A binder to this site on a bacterial DUF7689 domain-containing protein faced a mixed chemical problem. Hydrophobic side chains from a helix and a strand lay among loops bearing both acidic and basic groups, so nonpolar surface had to be covered without leaving nearby charges stranded. The binder was a nanobody, numbered here sequentially along its chain. All structures and binding effects described were computed, and none was measured.

Target sequence: MREIIEQLFPRLRESGFEITSPPDPTYNCVAWAAGDITRWWWPAESPFSYWPAEVRRDESVASFLEAFATIGYEITDSGDVETTFEKVAVFASSDGIPTHVARQLIDGTWTSKLGRLEDIGHTVVNGVSGSEYGNAVLFLKRRILTTA

Starting nanobody: QVQLVESGGGVVQTGDSLMLSCTVSGHISSNARVGWFRQTPRKQREFVAAIRWSDGVTIYGNSVKGRFTVSRDNAKNMVYLRMNSLKPEDTAVYFCAVIPRRYELAVLPEDYNYWGQGTQVTVSS

Modelled complex:
């Protein structure tokens, strides 16, 4: 599987990644970024995927922003680490159509669910940039709730 | 709405080459992906190779990388699988399949919407 992932995402070979789960068709990248491993999240018209009921179901970056706003995310300027915040990055192809969402980890590295394949941890957000996902076009953040 | 017909299968010897063809009928978008899968009596369809319609970006399964080449002819609505250095382990029914629109990471059978009927390839030792 590592070789297929490197073919899909050539930048991962140089920038570094680790496989962090088995393949799992139950949840996708958007669900993973939202903290939900029980279902697919996608705005498509199919009844087989979740999208927040108050958010329109279109494949636009604006719809992705609104969906993550329902769970407390707001726009931020970059994927740089901000103490007490967690971040997600929304990817889009050159035509502006959203393709993927990555989630930032506490240490500033990133995690991505690769469709029906594995979760990965990747050192830099742009490790998954390229022909499959395009580029990160929107960063969102929310406050991490901690006991300390 | 999309139909696929494989051709070119047959019986060959170890070390031989063979080229499979897939004719795609119907509408597919520029971001569509055409894939080749194979199935043996061991049950699961194995990913062989895929090519994106718009730009020809290719992906190969680990067991065939370096030996097989996928290519396309957009004008003829054809996709080809050139199989070199064939081994008995390559014996299988080969299917072409298509996702007619943009889709994430088309390396699993579950990612593909339309399938051909398959063509048998048998590699004698």
């Amino acid at each position: 599987m590592r070789e297929i992932i490197e073919q899909l995402f050539p930048r991962l070979r140089e920038s570094g990644f680790e496989i962090t789960s088995p393949p799992d068709p139950t949840y996708n990248c958007v669900a993973w970024a939202a903290g939900d491993i029980t279902r697919w999240w996608w705005p498509a018209e199919s009844p087989f995927s979740y999208w927040p009921a108050e958010v329109r179901r279109d494949e636009s970056v604006a719809s992705f922003l609104e969906a993550f706003a329902t769970i407390g995310y707001e726009i931020t300027d970059s994927g740089d680490v901000e103490t007490t915040f967690e971040k997600v990055a929304v990817f889009a192809s050159s035509d502006g159509i959203p393709t993927h969402v990555a989630r930032q980890l506490i240490d500033g590295t990133w995690t991505s669910k690769l469709g029906r394949l594995e979760d990965i941890g990747h050192t830099v957000v742009n490790g998954v940039s390229g022909s499959e996902y395009g580029n990160a076009v929107l960063f969102l953040k929310r406050r991490i709730l901690t006991t300390a | 709405q999309v139909q696929l017909v494989e051709s070119g299968g047959g019986v060959v010897q170890t070390g031989d080459s063979l080229m499979l063809s897939c004719t795609v009928s119907g509408h597919i978008s520029s971001n569509a992906r055409v894939g080749w899968f194979r199935q043996t009596p061991r049950k699961q369809r194995e990913f062989v190779a895929a090519i994106r319609w718009s730009d020809g970006v290719t992906i190969y399964g680990n067991s065939v990388k370096g030996r097989f080449t996928v290519s396309r002819d957009n004008a003829k609505n054809m996709v080809y699988l050139r199989m070199n250095s064939l081994k008995p382990e390559d014996t299988a029914v080969y299917f072409c399949a298509v996702i007619p629109r943009r889709y994430e990471l088309a390396v699993l059978p579950e990612d593909y919407n339309y399938w051909g009927q398959g063509t048998q390839v048998t590699v004698s030792s």

In the starting model, the nanobody's CDR3 laid Leu105, Val107 and Leu108 across the hydrophobic patch, while its Asp111 formed a salt bridge with the target's Arg116. Ile59 of CDR2 and the framework residues Tyr60 and Lys65 met the target helix around Gln7.

## Round 1

The first mutations were Ile59→Tyr/Arg102→Gln. Ile59 had packed against the target's Gln7 and Leu8, while Arg102, in CDR3, had no stable partner. Predicted engagement of the target waned sharply, and the variant was discarded. No reliable pose emerged, so contacts could not explain the loss.

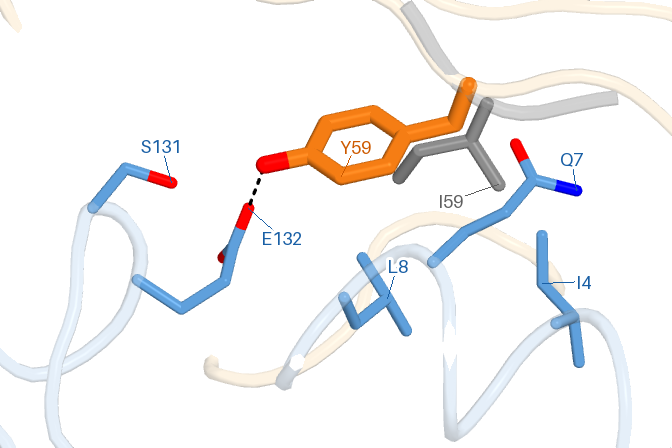
Ile59→Tyr near the target's Ile4, Gln7 and Leu8, with the old side chain gray, the new one orange and target residues blue. Dashes in these pictures mark polar contacts in a single prediction; the description keeps to bonds found in a majority of the models.

## Round 2

Ile59→Tyr/Tyr103→Ile paired the same helix-facing mutation with one at a CDR3 residue that lacked steady contacts. The substitutions reduced predicted affinity and were dropped. Tyr59 kept the target's Leu8 but lost Gln7, and Ile103 found no partner. The broad ring may have fitted the helix less well than isoleucine.

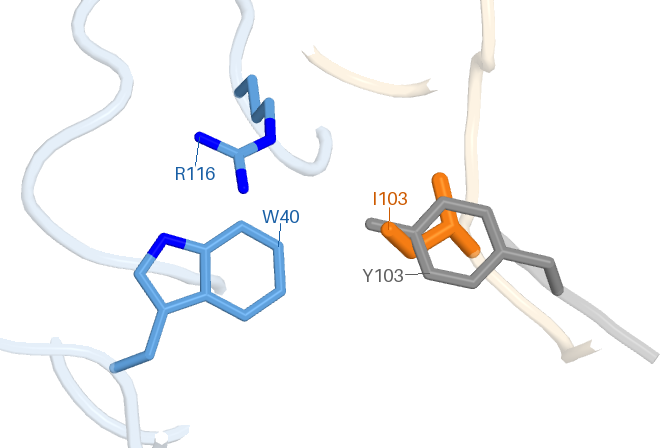
Tyr103→Ile, shown with the target's Trp40 and Arg116.

## Round 3

Arg52→Leu/Leu105→Tyr altered two contact residues. Arg52, in CDR2, had hydrogen-bonded to the backbone of the target's Ser131, and Leu105 had nestled among its Leu8, Phe9, Leu114, Leu117, Glu132 and Tyr133. Afterward, the modelled binder held on more loosely than the starting design, which was retained. Leu52, lacking a side-chain donor, only grazed Ser131, and Tyr105 made no lasting contact. A new hydrogen bond from the binder's Asp55 to Ser131 apparently could not compensate.

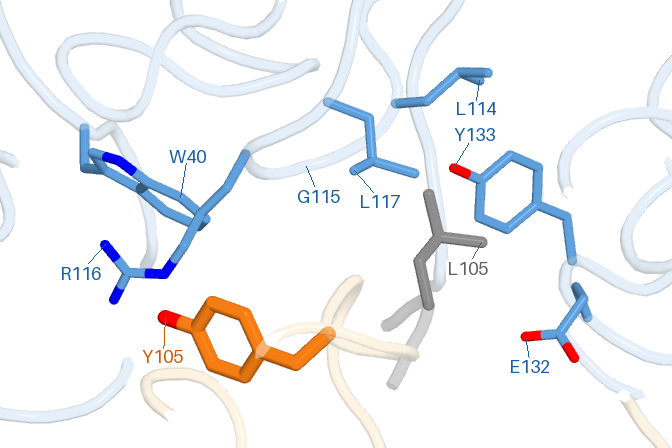
Leu105→Tyr beside the target's Leu114, Leu117, Glu132 and Tyr133.

## Round 4

In Ile59→Tyr/Val107→Gln, the helix-facing mutation accompanied replacement of a valine that had rested on the target's Ile4 and Leu117. There was reason to expect much weaker binding, and the pair was rejected. No dependable pose was found, although a polar amide would plausibly suit those aliphatic neighbors poorly.

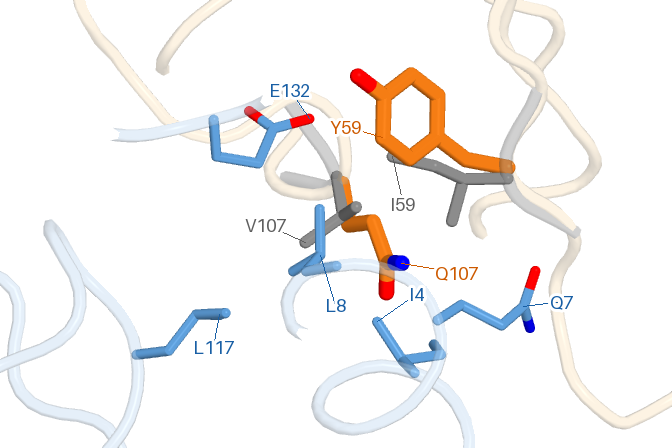
Ile59→Tyr/Val107→Gln laid onto the earlier pose, with the target's Ile4, Gln7, Leu8 and Leu117.

## Round 5

Arg52→Lys/Leu105→Val revisited the donor to the target's Ser131 and the leucine in its hydrophobic patch. These mutations were predicted to leave binding about unchanged and were not adopted. Lys52 preserved the backbone hydrogen bond, while Val105 reached the target's Leu8, Leu114 and Leu117 but no longer Phe9, Glu132 or Tyr133. New contacts from the binder's Asp55 and Val57 to Ser131 may have offset the smaller footprint.

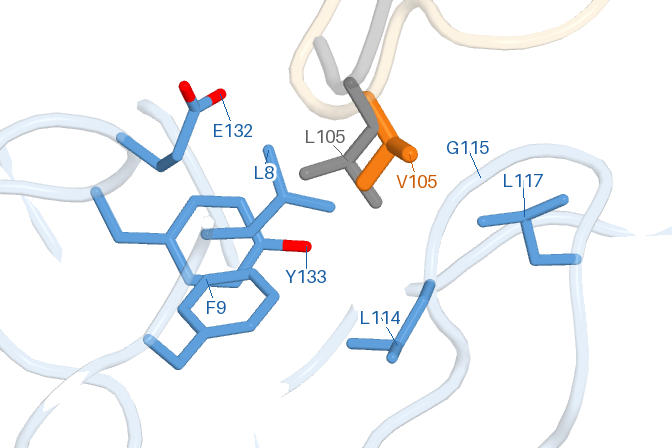
Leu105→Val among the target's Leu8, Phe9, Leu114, Leu117 and Tyr133.

## Round 6

Arg33→Tyr/Leu105→Gly changed the same leucine and a CDR1 arginine that had formed a salt bridge with the target's Glu132. Computed engagement waned, so the starting design remained. Tyr33 hydrogen-bonded to Glu132, and the binder's Arg102 took over the salt bridge, but Gly105 made no steady contact and Lys65 left the target's Gln7. Lost hydrophobic packing was a likely cost.

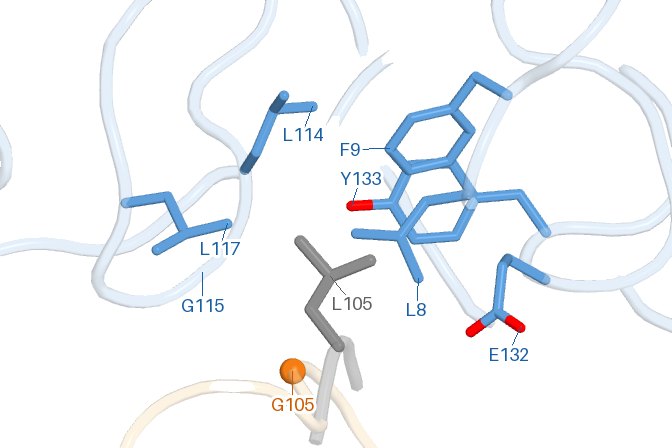
Leu105→Gly, with the target's Leu8, Phe9, Leu114 and Leu117.

## Round 7

Asn31→Arg/Ser54→Asp changed residues in CDR1 and CDR2, neither of which had touched the target consistently. The substitutions enhanced predicted affinity, giving a new best design so far. Arg31 formed a salt bridge with the target's Asp95 and packed against Ile97, and framework Phe47 met the target's Ile4. Asp54 found no partner, so the long cationic side chain was the likelier contributor, though it was not tested alone.

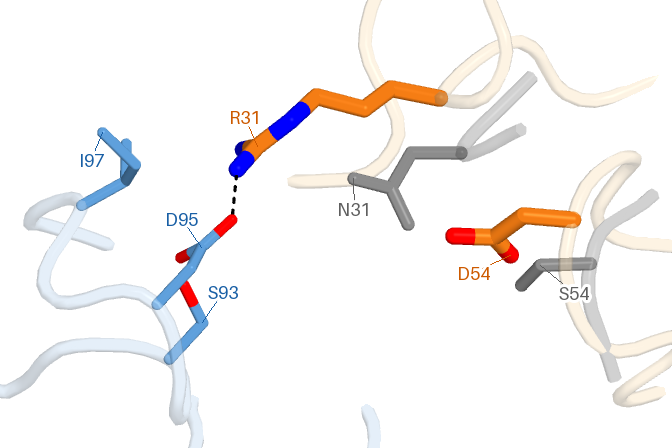
Asn31→Arg/Ser54→Asp, shown with the target's Ser93, Asp95 and Ile97.

## Round 8

Arg33→Lys/Asp55→Asn altered the partner of the target's Glu132 and a CDR2 aspartate without stable contacts. The modelled binder then held on more tightly than the best design so far, and both mutations were kept. Lys33 maintained the salt bridge, while Asn55 brushed the target's Ser131. In CDR3, Tyr103 gained packing on the target's Thr99 and Glu104 paired with its Arg116, suggesting a partly indirect benefit.

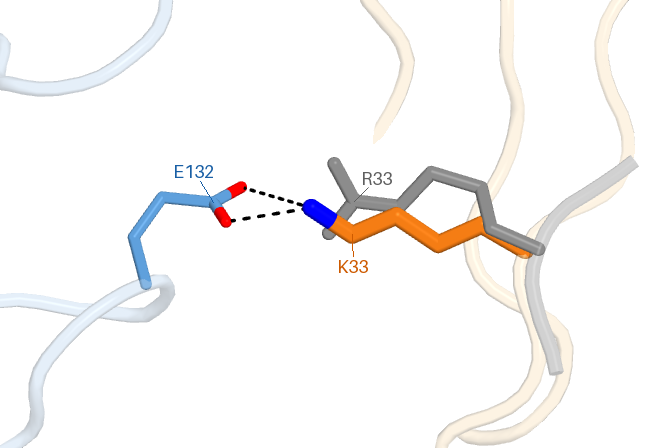
Arg33→Lys beside the target's Glu132.

## Round 9

Next came Ile59→Leu/Arg102→Tyr. Ile59 still lay against the target's Gln7 and Leu8, and Arg102 had by now formed a salt bridge with its Glu45. Weaker binding was expected, and the variant was set aside. Leu59 kept its helix contacts and added Ile4, but Tyr102 exchanged the ion pair for a hydrogen bond to the target's Ser93, and Leu105 slipped off Glu132. Losing the charge may have outweighed the added packing.

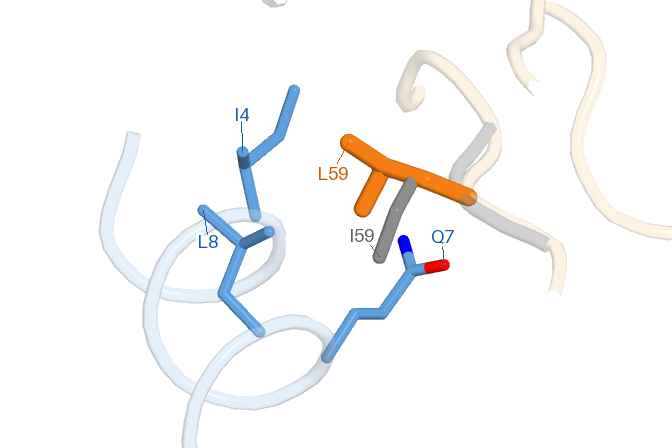
Ile59→Leu against the target's Ile4, Gln7 and Leu8.

## Round 10

Ile99→Ser/Pro100→Arg replaced two CDR3 residues with no persistent target contacts. The pair was predicted to strengthen binding and was carried forward. Ser99 touched nothing steadily, and Arg100 sat near the target's Arg116, a normally repulsive arrangement. Elsewhere, Asn55 gained a hydrogen bond to the target's Ser131 and Phe47 left its Ile4. These contacts did not readily explain the gain; removing proline may have let the loop settle differently.

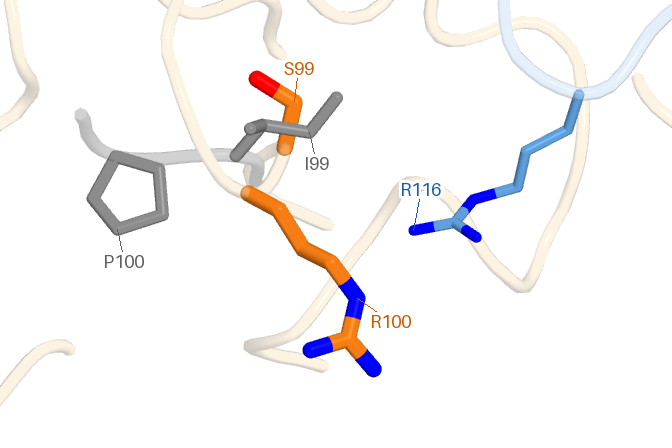
Ile99→Ser/Pro100→Arg near the target's Arg116, with the old binder laid onto the new pose.

## Round 11

Val57→Ser/Leu105→Phe/Leu108→Tyr changed a CDR2 valine that grazed the target's Ser131, the leucine central to the hydrophobic patch, and another lying on the target's Arg116 and Leu117. Predicted engagement fell steeply, and none was kept. Phe105 still covered the patch, but Ser57 lost contact and Tyr108 retained only Leu117. The binder's Val107 also left Ile4, and its Asn55 lost the bond to Ser131. Two added rings may have displaced the loop.

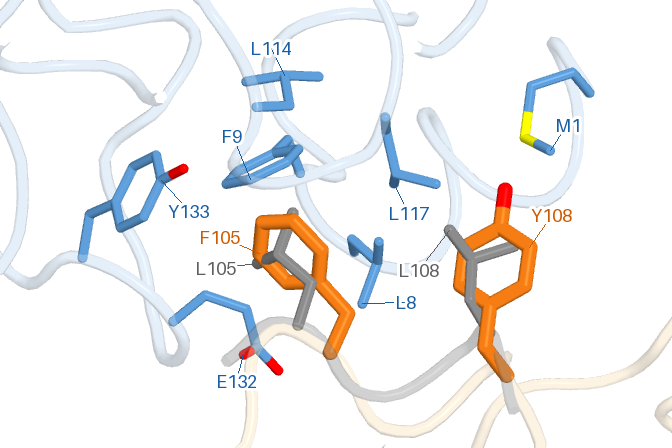
Leu105→Phe/Leu108→Tyr, with the target's Leu8, Phe9, Leu114, Leu117 and Tyr133.

## Round 12

In Ile28→Thr/Asn55→Asp/Val57→Ala, the CDR1 isoleucine had no steady partner, Asn55 had hydrogen-bonded to the target's Ser131, and Val57 had brushed that serine. The substitutions were roughly neutral for predicted affinity and were not retained. Thr28 stayed clear, while Asp55 and Ala57 only skimmed Ser131. Compensation perhaps came from the binder's Arg31 bonding to the Ser131 backbone, Arg52 pairing with Glu132 and Phe47 regaining Ile4.

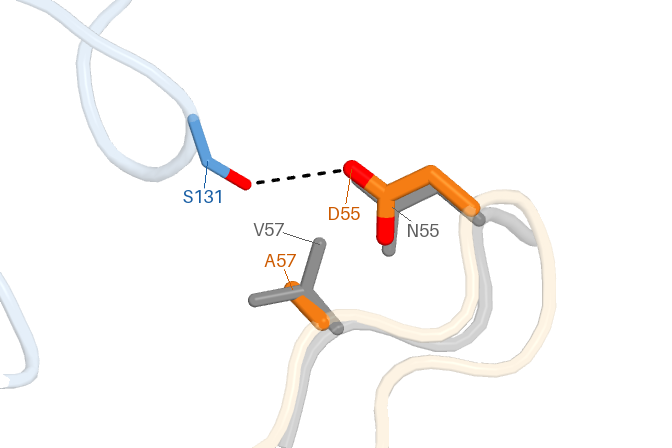
Asn55→Asp/Val57→Ala beside the target's Ser131.

## Round 13

Arg31→Leu/Ile59→Tyr replaced an arginine that by then only grazed the target's Ser93, and the isoleucine on its Gln7 and Leu8. The modelled grip was looser than that of the best design so far, which stood. Leu31 had no lasting partner, whereas Tyr59 kept both helix contacts and the binder's Asn62 met the target's Glu3. Contacts explained little here, though leucine could not offer a charge to the target's Asp95.

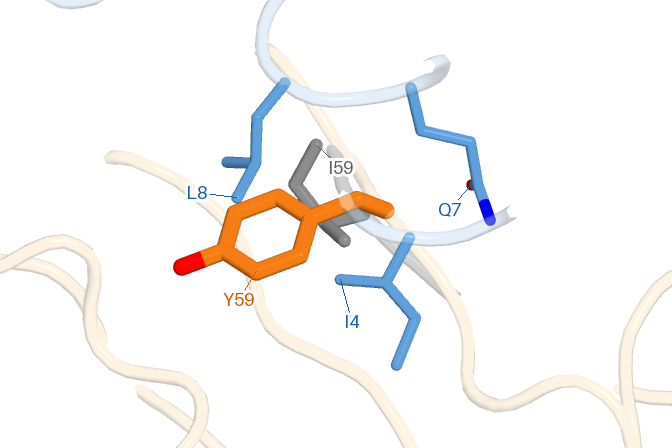
Ile59→Tyr against the target's Ile4, Gln7 and Leu8.

## Round 14

Arg52→Lys/Val107→Gly/Leu108→Ile altered the donor to the target's Ser131 backbone and two residues that together covered its Ile4, Leu8, Arg116 and Leu117. Binding was expected to be far weaker, and the variant was abandoned. The nanobody adopted a different pose, with Lys52 at the target's Ser93 and Asp95, the Gly107 backbone bonded to Glu132, and Ile108 on Leu8 and Leu117. Because Lys52 had been tolerated in round 5, suspicion fell on the CDR3 mutations, especially removal of the valine side chain.

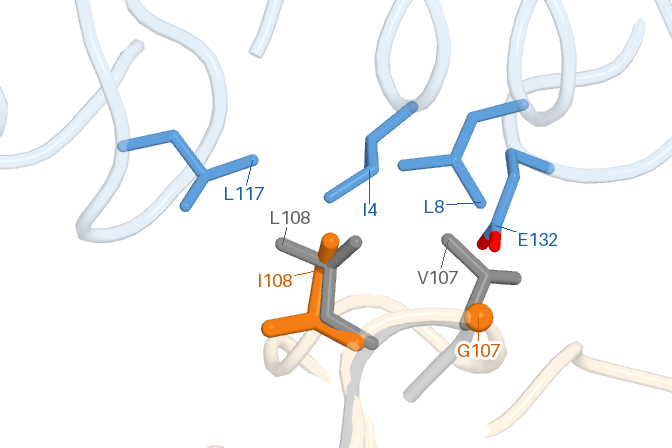
Val107→Gly/Leu108→Ile with the target's Ile4, Leu8, Leu117 and Glu132, the old binder laid onto the new pose.

## Round 15

In Ala32→Asn/Tyr103→Phe/Asn113→Ala, only Tyr103 had made steady contacts, packing against the target's Trp42, Ile97 and Thr99. The mutations were predicted to strengthen binding and were kept. Phe103 retained Ile97 and Thr99 and traded Trp42 for Ser93, while Asn32 in CDR1 and Ala113 in CDR3 found no partners. Shedding the hydroxyl may have let the ring seat better, but its effect was not isolated.

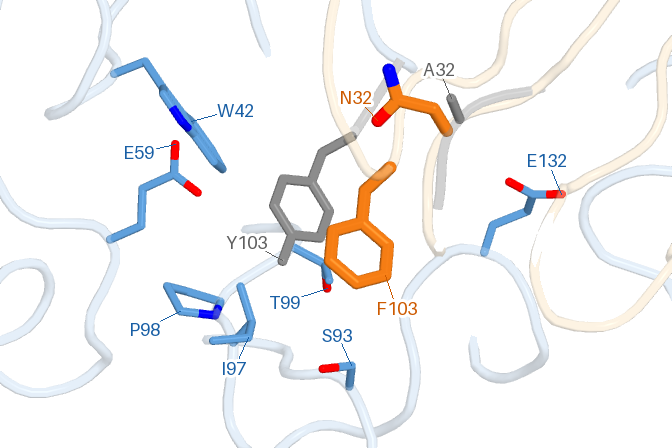
Ala32→Asn/Tyr103→Phe, shown with the target's Trp42, Ser93, Ile97 and Thr99.

## The resulting design

The round 15 variant was the best overall, combining the mutations of rounds 7, 8, 10 and 15. It had a confidently modelled interface and was predicted to bind far better than the starting nanobody.

Final sequence: QVQLVESGGGVVQTGDSLMLSCTVSGHISSRNKVGWFRQTPRKQREFVAAIRWDNGVTIYGNSVKGRFTVSRDNAKNMVYLRMNSLKPEDTAVYFCAVSRRRFELAVLPEDYAYWGQGTQVTVSS

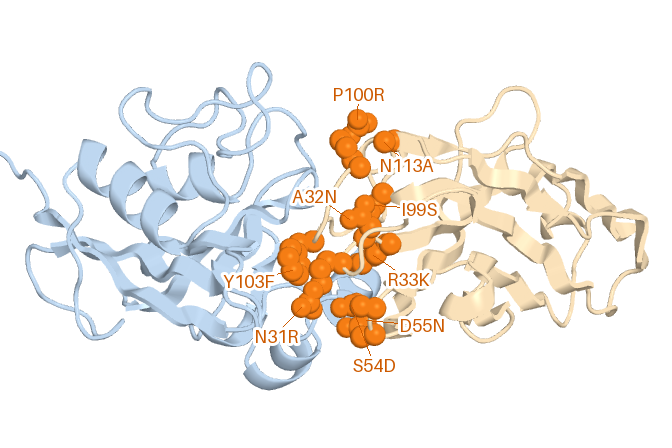
The final complex, with the target pale blue, the binder pale orange and side chains that differ from the start as orange spheres.

The predictions favored an aliphatic core, with the binder's Leu105, Val107 and Leu108 covering the target's Ile4, Leu8, Phe9, Leu114 and Leu117, and Ile59 against its helix. Valine was tolerated at binder position 105, and an aromatic ring at 103 suited the target's Ile97 and Thr99.

Around that core, they favored complementary charges. The binder's Arg31, Lys33, Arg101 and Arg102 paired with the target's Asp95, Glu132, Glu45 and Glu59, respectively, while its Glu104 and Asp111 met Arg116. Donors at binder positions 52 and 55 served Ser131, and framework Tyr60 and Lys65 held the helix at Gln7 and Glu3.

Although every mutation was tested in combination, the predictions argued against tyrosine or leucine at binder position 59, aromatic rings at 105 or 108, glycine at 105 or 107, glutamine at 107, and removal of the positive charge at 31, 33, 52 or 102.